Engineer: The target is the anti-adapter protein IraM from Leclercia: MYWVVENRMVCPRTGTIFIHVLTVKNLRLIIWYKGDYFISTGSVLITSPFGIAVDGTLRKLHILRTFPYNATFWSSFVANSGCPGNDGTLVTRCKHHPDCVFALCPYGAIAS

The starting nanobody is: DVQLVESGGGLVQAGGSLRLSCAASGFTVGDSDMHWGRQAPGKGREWVSGIIAELGYTAYAKSVKGRFTISRDNAKNTLYLQMNNLKPEDTALYYCARDTGILGPDAYWGQGTQVTVSS

Predicted structure:
């Protein structure tokens, strides 16, 4: 199945990632996964019997759960995440690094 | 009674072309997401290309984009893979798959057709 990534966010306390994906069949899902690959907004996912290809490359994604997209739920997650990268703020140097379990910031920030 | 039968493989020199066919029975090719995969000796299965059901959107692995073209003929209930500018690293058993799941492993597989690219 063909999906486009509409948005993404991280959970800094668990080291997990959420993506909001849309198929051409008008289905909207949230995919909750663990892995070191931070899928970009606008990326194309092909879900297949071979696995999940991200922009034409199979990636090892540990999917924890999928569920229907809800905009209120998404907004609440962003607001309560404690990660400034999730709300679109420029995160060049991140002061939340001691409370974040990501070894390398998915948004590319450098520890202060 | 779902069946997928691949054909059109063979020995070809580097830079050459082949067209693979996947004849389907027991379902309509246009109603399912269809994929080509390949497996080289001693390696895992690799996704090559996919065509999305009713909308006909196509997608390709990075290694084959621009050289391979997936297509289907719904009147013949057949999936195709046109392979151009073949390289030795394209040598593999090629097989088609019908995907019936959203994120699950619901698939039907063909037996495969061997493609061997000599240098």
């Amino acid at each position: 199945m063909y999906w486009v990534v509409e948005n993404r966010m991280v959970c800094p306390r668990t080291g997990t990632i959420f993506i909001h994906v849309l198929t051409v069949k008008n289905l909207r899902l949230i995919i909750w996964y663990k892995g070191d690959y931070f899928i970009s907004t606008g990326s194309v996912l092909i879900t297949s019997p071979f696995g999940i290809a991200v922009d034409g490359t199979l990636r090892k994604l540990h999917i924890l759960r999928t569920f229907p997209y809800n905009a209120t739920f998404w907004s609440s997650f962003v607001a309560n995440s404690g990660c400034p990268g999730n709300d679109g703020t420029l995160v060049t140097r991140c002061k939340h690094h001691p409370d974040c379990v990501f070894a390398l910031c998915p948004y590319g920030a450098i520890a202060s | 009674d779902v069946q997928l039968v691949e054909s059109g493989g063979g020995l070809v020199q580097a830079g050459g072309s082949l067209r693979l066919s996947c004849a389907a029975s027991g379902f309509t090719v246009g109603d399912s997401d269809m994929h080509w995969g390949r497996q080289a000796p001693g390696k895992g299965r690799e996704w090559v290309s996919g065509i999305i059901a009713e909308l006909g959107y196509t997608a390709y692995a990075k290694s084959v984009k621009g050289r391979f073209t997936i297509s289907r003929d719904n009147a013949k209930n057949t999936l195709y893979l046109q392979m151009n500018n073949l390289k030795p690293e394209d040598t593999a058993l090629y097989y088609c798959a019908r995907d019936t799941g959203i994120l699950g492993p619901d698939a039907y597989w063909g037996q495969g057709t061997q493609v061997t690219v000599s240098s």

Where is the site?

Analyst: It includes the target's N-terminal strand, M1 to W3, strand residues I46 and T47, and the S48 to G51 loop. Much of it is nonpolar. Numbering is sequential along each chain, not by an antibody scheme. All structures and binding effects here are computed, and only experiments could confirm them. The starting nanobody, our first reference, has no reliably predicted placement.

Engineer: What does Y57N in CDR2 do?

Analyst: Predicted binding is essentially unchanged. With either the aromatic ring or the small amide, the binder's placement is too uncertain for contacts to be read.

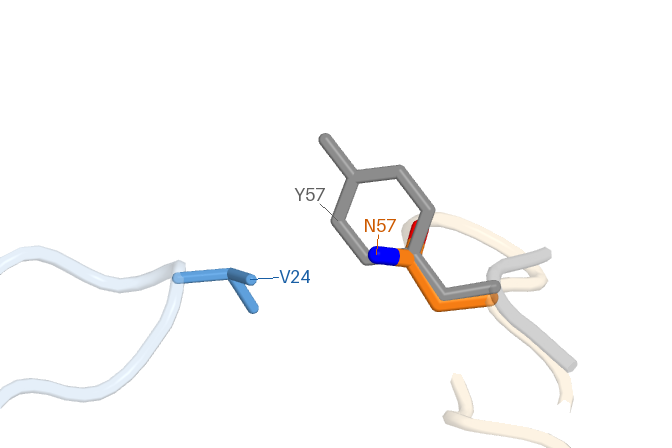
Y57N is shown with target V24, with the old side chain gray, the new one orange and the target blue. Throughout, dashed lines are the polar contacts of just the one model drawn; only those that persist from model to model count as bonds in the text.

Engineer: What about D99L in CDR3?

Analyst: Predicted affinity stays about level, so the reference stands. Replacing the acid with leucine does give a defined pose, with L99 against target S48 and P49, but these contacts bring no clear advantage.

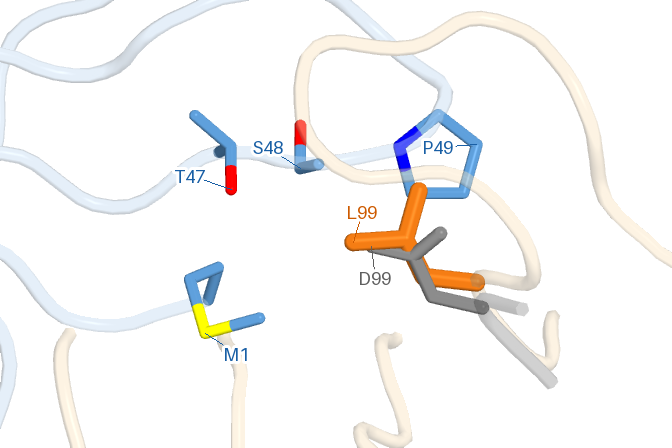
D99L is shown with target M1, T47, S48 and P49.

Engineer: And D99A?

Analyst: Predicted binding is improved, and this variant becomes the reference. The binder now has a credible placement, with A99 resting on target P49. Since leucine also removes the charge without a gain, the position probably suits a side chain that is both uncharged and small.

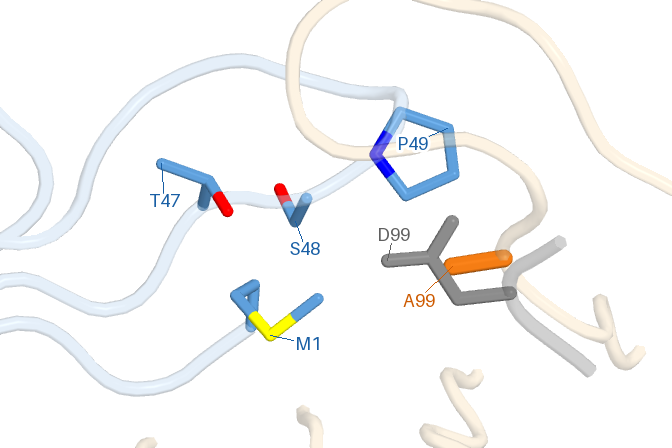
D99A is shown with target M1, T47, S48 and P49.

Engineer: With A99 in place, how does Y57E fare?

Analyst: It has little effect on predicted binding and is not kept. Tyrosine lies against target I46, whereas glutamate meets target Y2. Binder K62 gains a backbone hydrogen bond with target G56, while binder I52 and L103 lose target I46 and I31, respectively. These shifts may cancel.

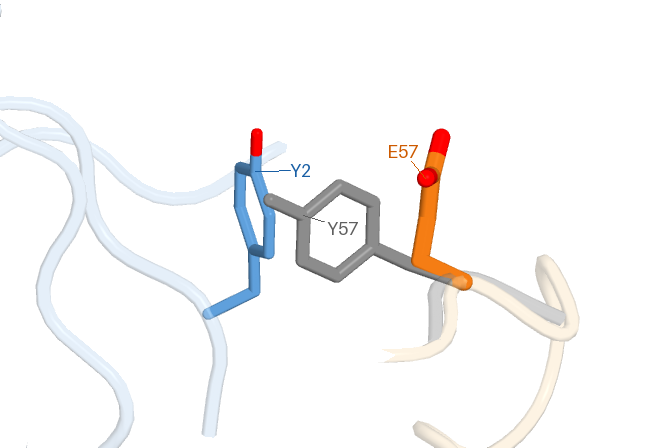
Y57E is shown with target Y2, with the old binder laid onto the new pose.

Engineer: What happens with L103I in CDR3?

Analyst: Predicted affinity holds steady, and leucine stays. Its isomer keeps target I31 and T47 but loses T66. Binder W47 takes over contact with target I46 from binder I52 and Y57, and binder K62 again bonds to target G56, possibly compensating.

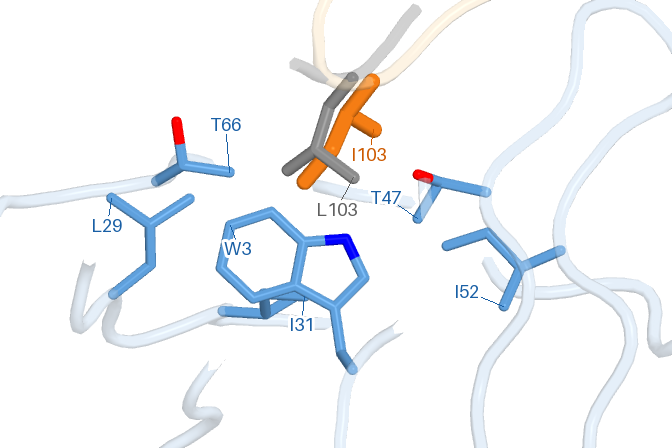
L103I is shown with target W3, I31, T47 and T66.

Engineer: And D106M, further along that loop?

Analyst: Predicted binding is reduced. The aspartate only grazes target P49, yet with methionine the binder cannot be placed reliably. So faint a contact does not explain the loss.

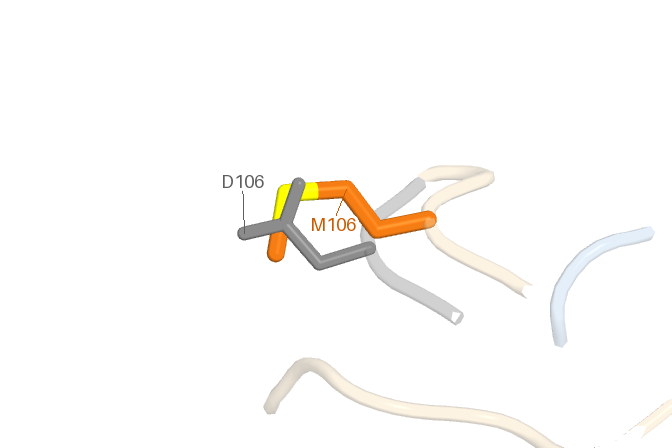
D106M is shown with no target residue close enough to draw.

Engineer: What does D33F do in CDR1?

Analyst: It brings a large predicted loss. D33 hydrogen-bonds to the backbone of target M1, and with phenylalanine the pose becomes uncertain. The ring cannot make that bond, which suggests that a polar anchor matters here, though bulk may also contribute.

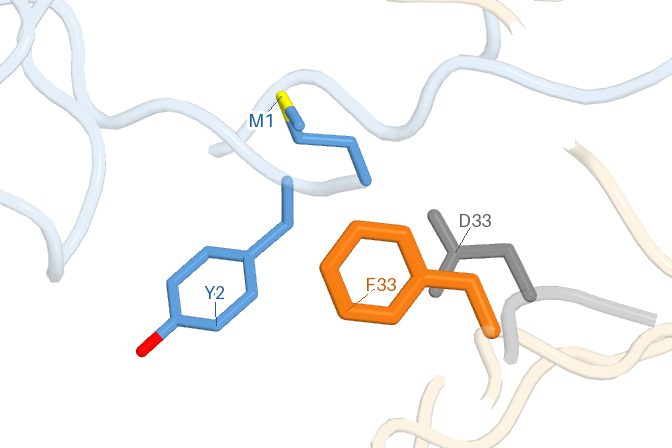
D33F is shown with target M1 and Y2.

Engineer: How about H35Q, also in CDR1?

Analyst: Predicted affinity decreases sharply. Histidine sits against target S48 and P49, while the glutamine variant has no dependable pose. Glutamine offers similar hydrogen-bonding groups, so polarity alone seems insufficient.

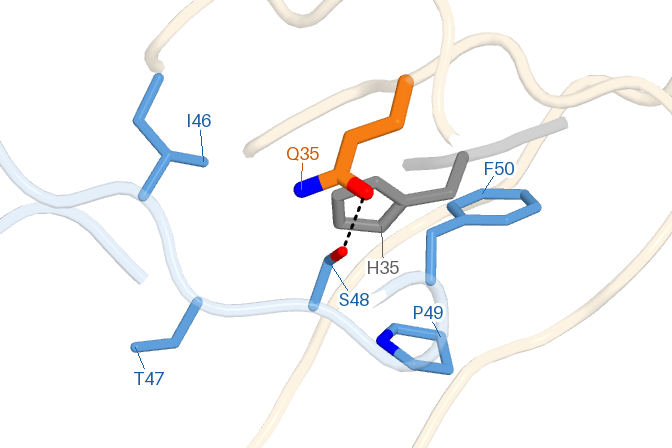
H35Q is shown with target residues I46 through F50.

Engineer: And H35S?

Analyst: This is also expected to hurt badly. Serine is probably too short to replace histidine against target S48 and P49, and the binder's position is left unresolved.

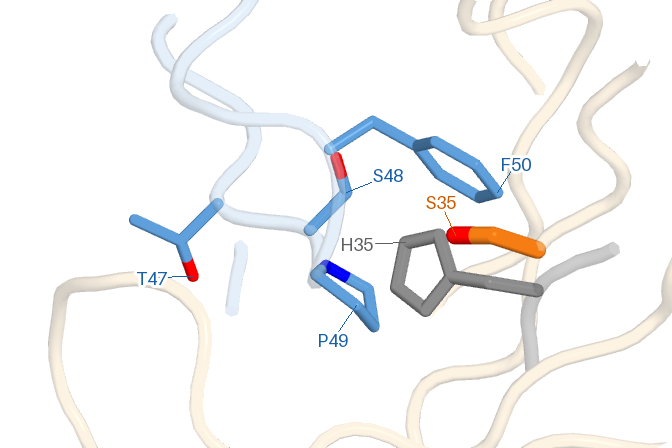
H35S is shown with target T47, S48, P49 and F50.

Engineer: What about a nonpolar side chain there, H35I?

Analyst: Predicted binding is again greatly reduced, with no trustworthy placement. Hydrophobicity does not substitute either, so the fit against the target's S48 and P49 may depend on histidine's flat, polar ring.

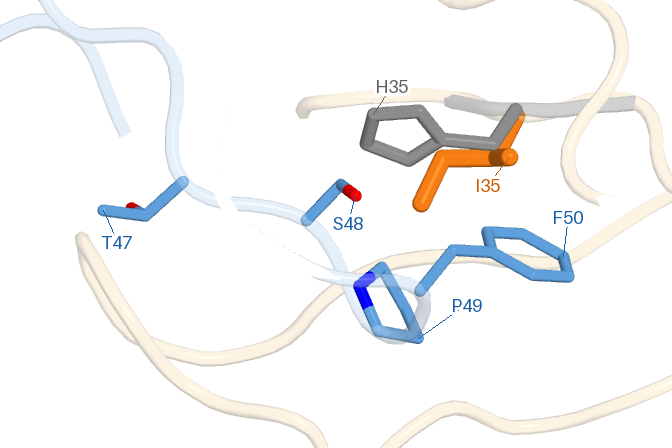
H35I is shown with target T47 through F50, with the variant laid onto the earlier design's pose.

Engineer: How does L103H compare with the reference?

Analyst: Predicted affinity decreases. Leucine nestles among target I31, T47 and T66, whereas histidine leaves the pose in doubt. Given that isoleucine is tolerated, this spot appears to prefer an aliphatic side chain to a polar ring.

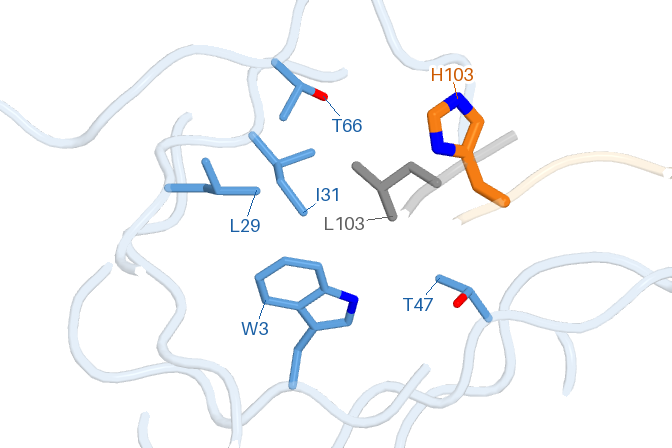
L103H is shown with target W3, L29, I31, T47 and T66.

Engineer: What does L55W do in CDR2?

Analyst: Predicted binding is about the same, so the reference still carries only D99A. Tryptophan keeps leucine's contact with target Y2 and adds V24, while binder I102 reaches target M1. Touching more of the target does not necessarily make a better design.

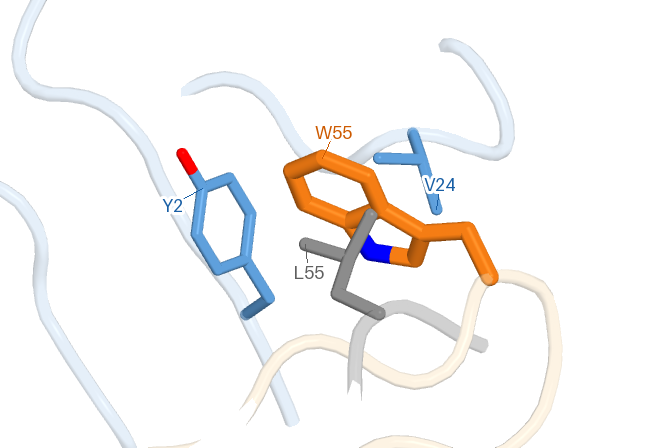
L55W is shown with target Y2 and V24.

Engineer: And P105F in CDR3?

Analyst: It gives a predicted gain and joins D99A in the reference. Proline only brushes target P49, but phenylalanine reaches the target's T47, I52 and I63, plausibly covering a nonpolar patch. Binder L103 also gains target W3 and a hydrogen bond from its backbone to target T47. These appear to outweigh the contacts that binder H35, W47 and I102 lose with target P49, L58 and W3, respectively.

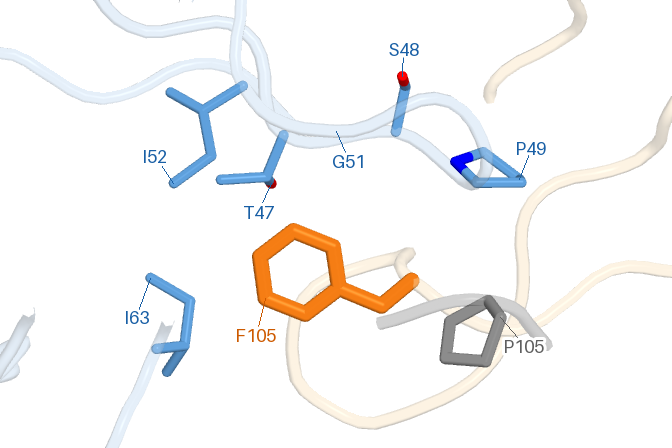
P105F is shown with target T47, P49, I52 and I63.

Engineer: On that background, what does H35L do?

Analyst: The predicted loss is large. Histidine now lies against target S48 and F50, and with leucine no reliable pose emerges. This fits the idea that the target loop needs histidine's combination of shape and polarity.

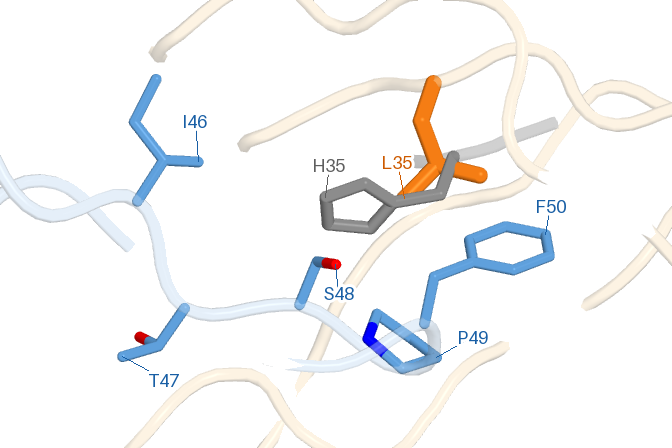
H35L is shown with target residues I46 through F50.

Engineer: How does Y57N fare on this reference?

Analyst: Predicted affinity hardly moves, and tyrosine stays. Its ring contacts target Y2 and I46, while asparagine only skims Y2. Binder L55 also loses target Y2, but binder A59 picks up target I46 and binder W47 regains target L58, perhaps making up the difference.

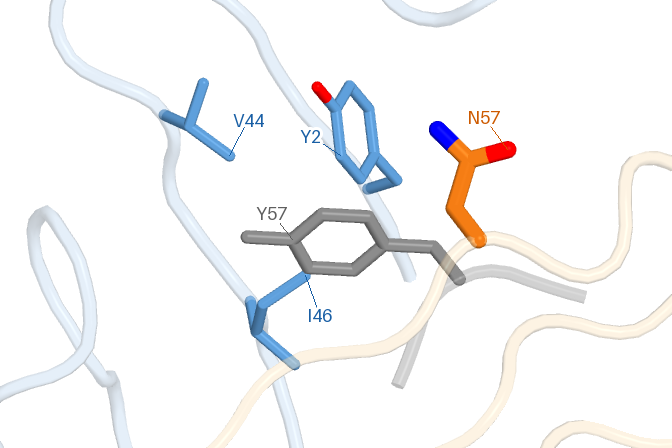
Y57N is shown with target Y2, V44 and I46.

Engineer: What about I52F in the binder's CDR2?

Analyst: Predicted affinity increases greatly, and the change is carried forward. Phenylalanine touches the same target residues as isoleucine, M1, Y2 and I46, so its broader ring may simply fill that space better. Elsewhere, binder R45 gains target F50 and binder W47 gains target G56. Binder Y57 trades target I46 for V24, and binder L55 loses target Y2.

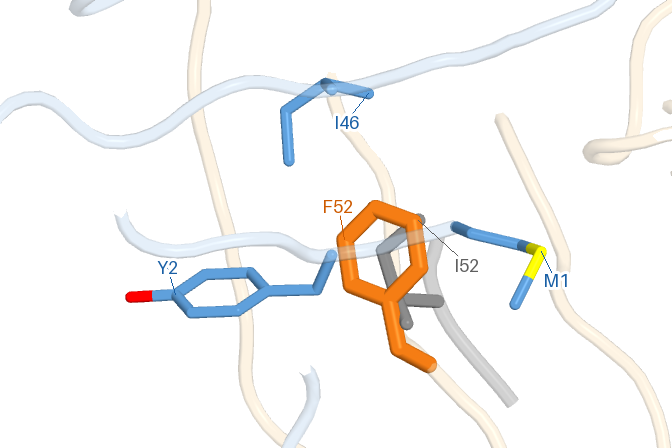
Binder I52F is shown with target M1, Y2 and I46.

Engineer: And A99R in CDR3?

Analyst: It is expected to hurt severely, so alanine stays. Arginine contacts target M1 instead of P49. Binder D33 loses its hydrogen bond to target M1, and binder H35 and Y95 lose target F50. New contacts from binder H35, W47 and E54 to target P49, L58 and V24, respectively, do not compensate. The long, charged side chain probably disturbs its neighbours, consistent with a preference for something small and neutral.

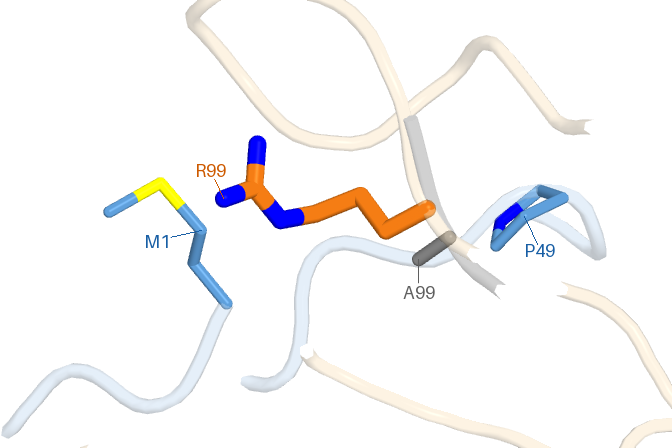
A99R is shown with target M1 and P49.

Engineer: Which design is best overall?

Analyst: I52F/D99A/P105F, whose predicted binding is greatly improved over the start, with a moderately confident interface. Its sequence is: DVQLVESGGGLVQAGGSLRLSCAASGFTVGDSDMHWGRQAPGKGREWVSGIFAELGYTAYAKSVKGRFTISRDNAKNTLYLQMNNLKPEDTALYYCARATGILGFDAYWGQGTQVTVSS

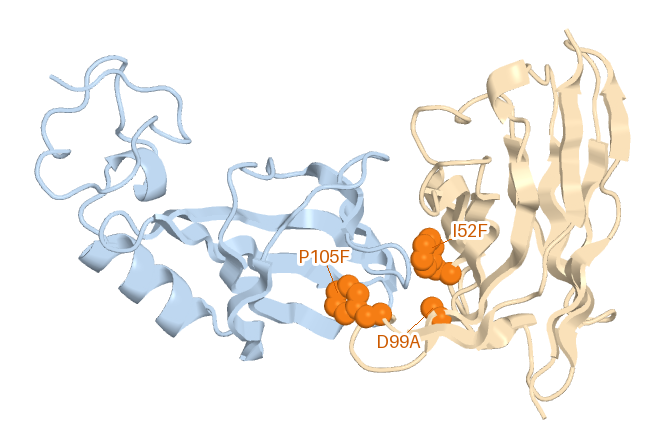
The whole complex shows the target in pale blue and the binder in pale orange, with the I52F/D99A/P105F side chains as orange spheres.

Engineer: What does this target want from a binder?

Analyst: The predictions favor phenylalanine on two largely nonpolar patches: binder F52 against target M1, Y2 and I46, and binder F105 against target T47, I52 and I63. At the target's P49 and F50, they favor a small, neutral residue at binder position 99 and histidine at 35, with framework residues R45, W47, Y95 and W109 also surrounding that loop. They also favor keeping binder D33 for its hydrogen bond to the target's M1 backbone, and leucine or isoleucine at 103. Binder positions 55 and 57 tolerate the changes tried, without predicted benefit.

The changes to avoid in the binder are replacing H35, or placing phenylalanine at 33, arginine at 99, histidine at 103 or, for reasons that remain unclear, methionine at 106.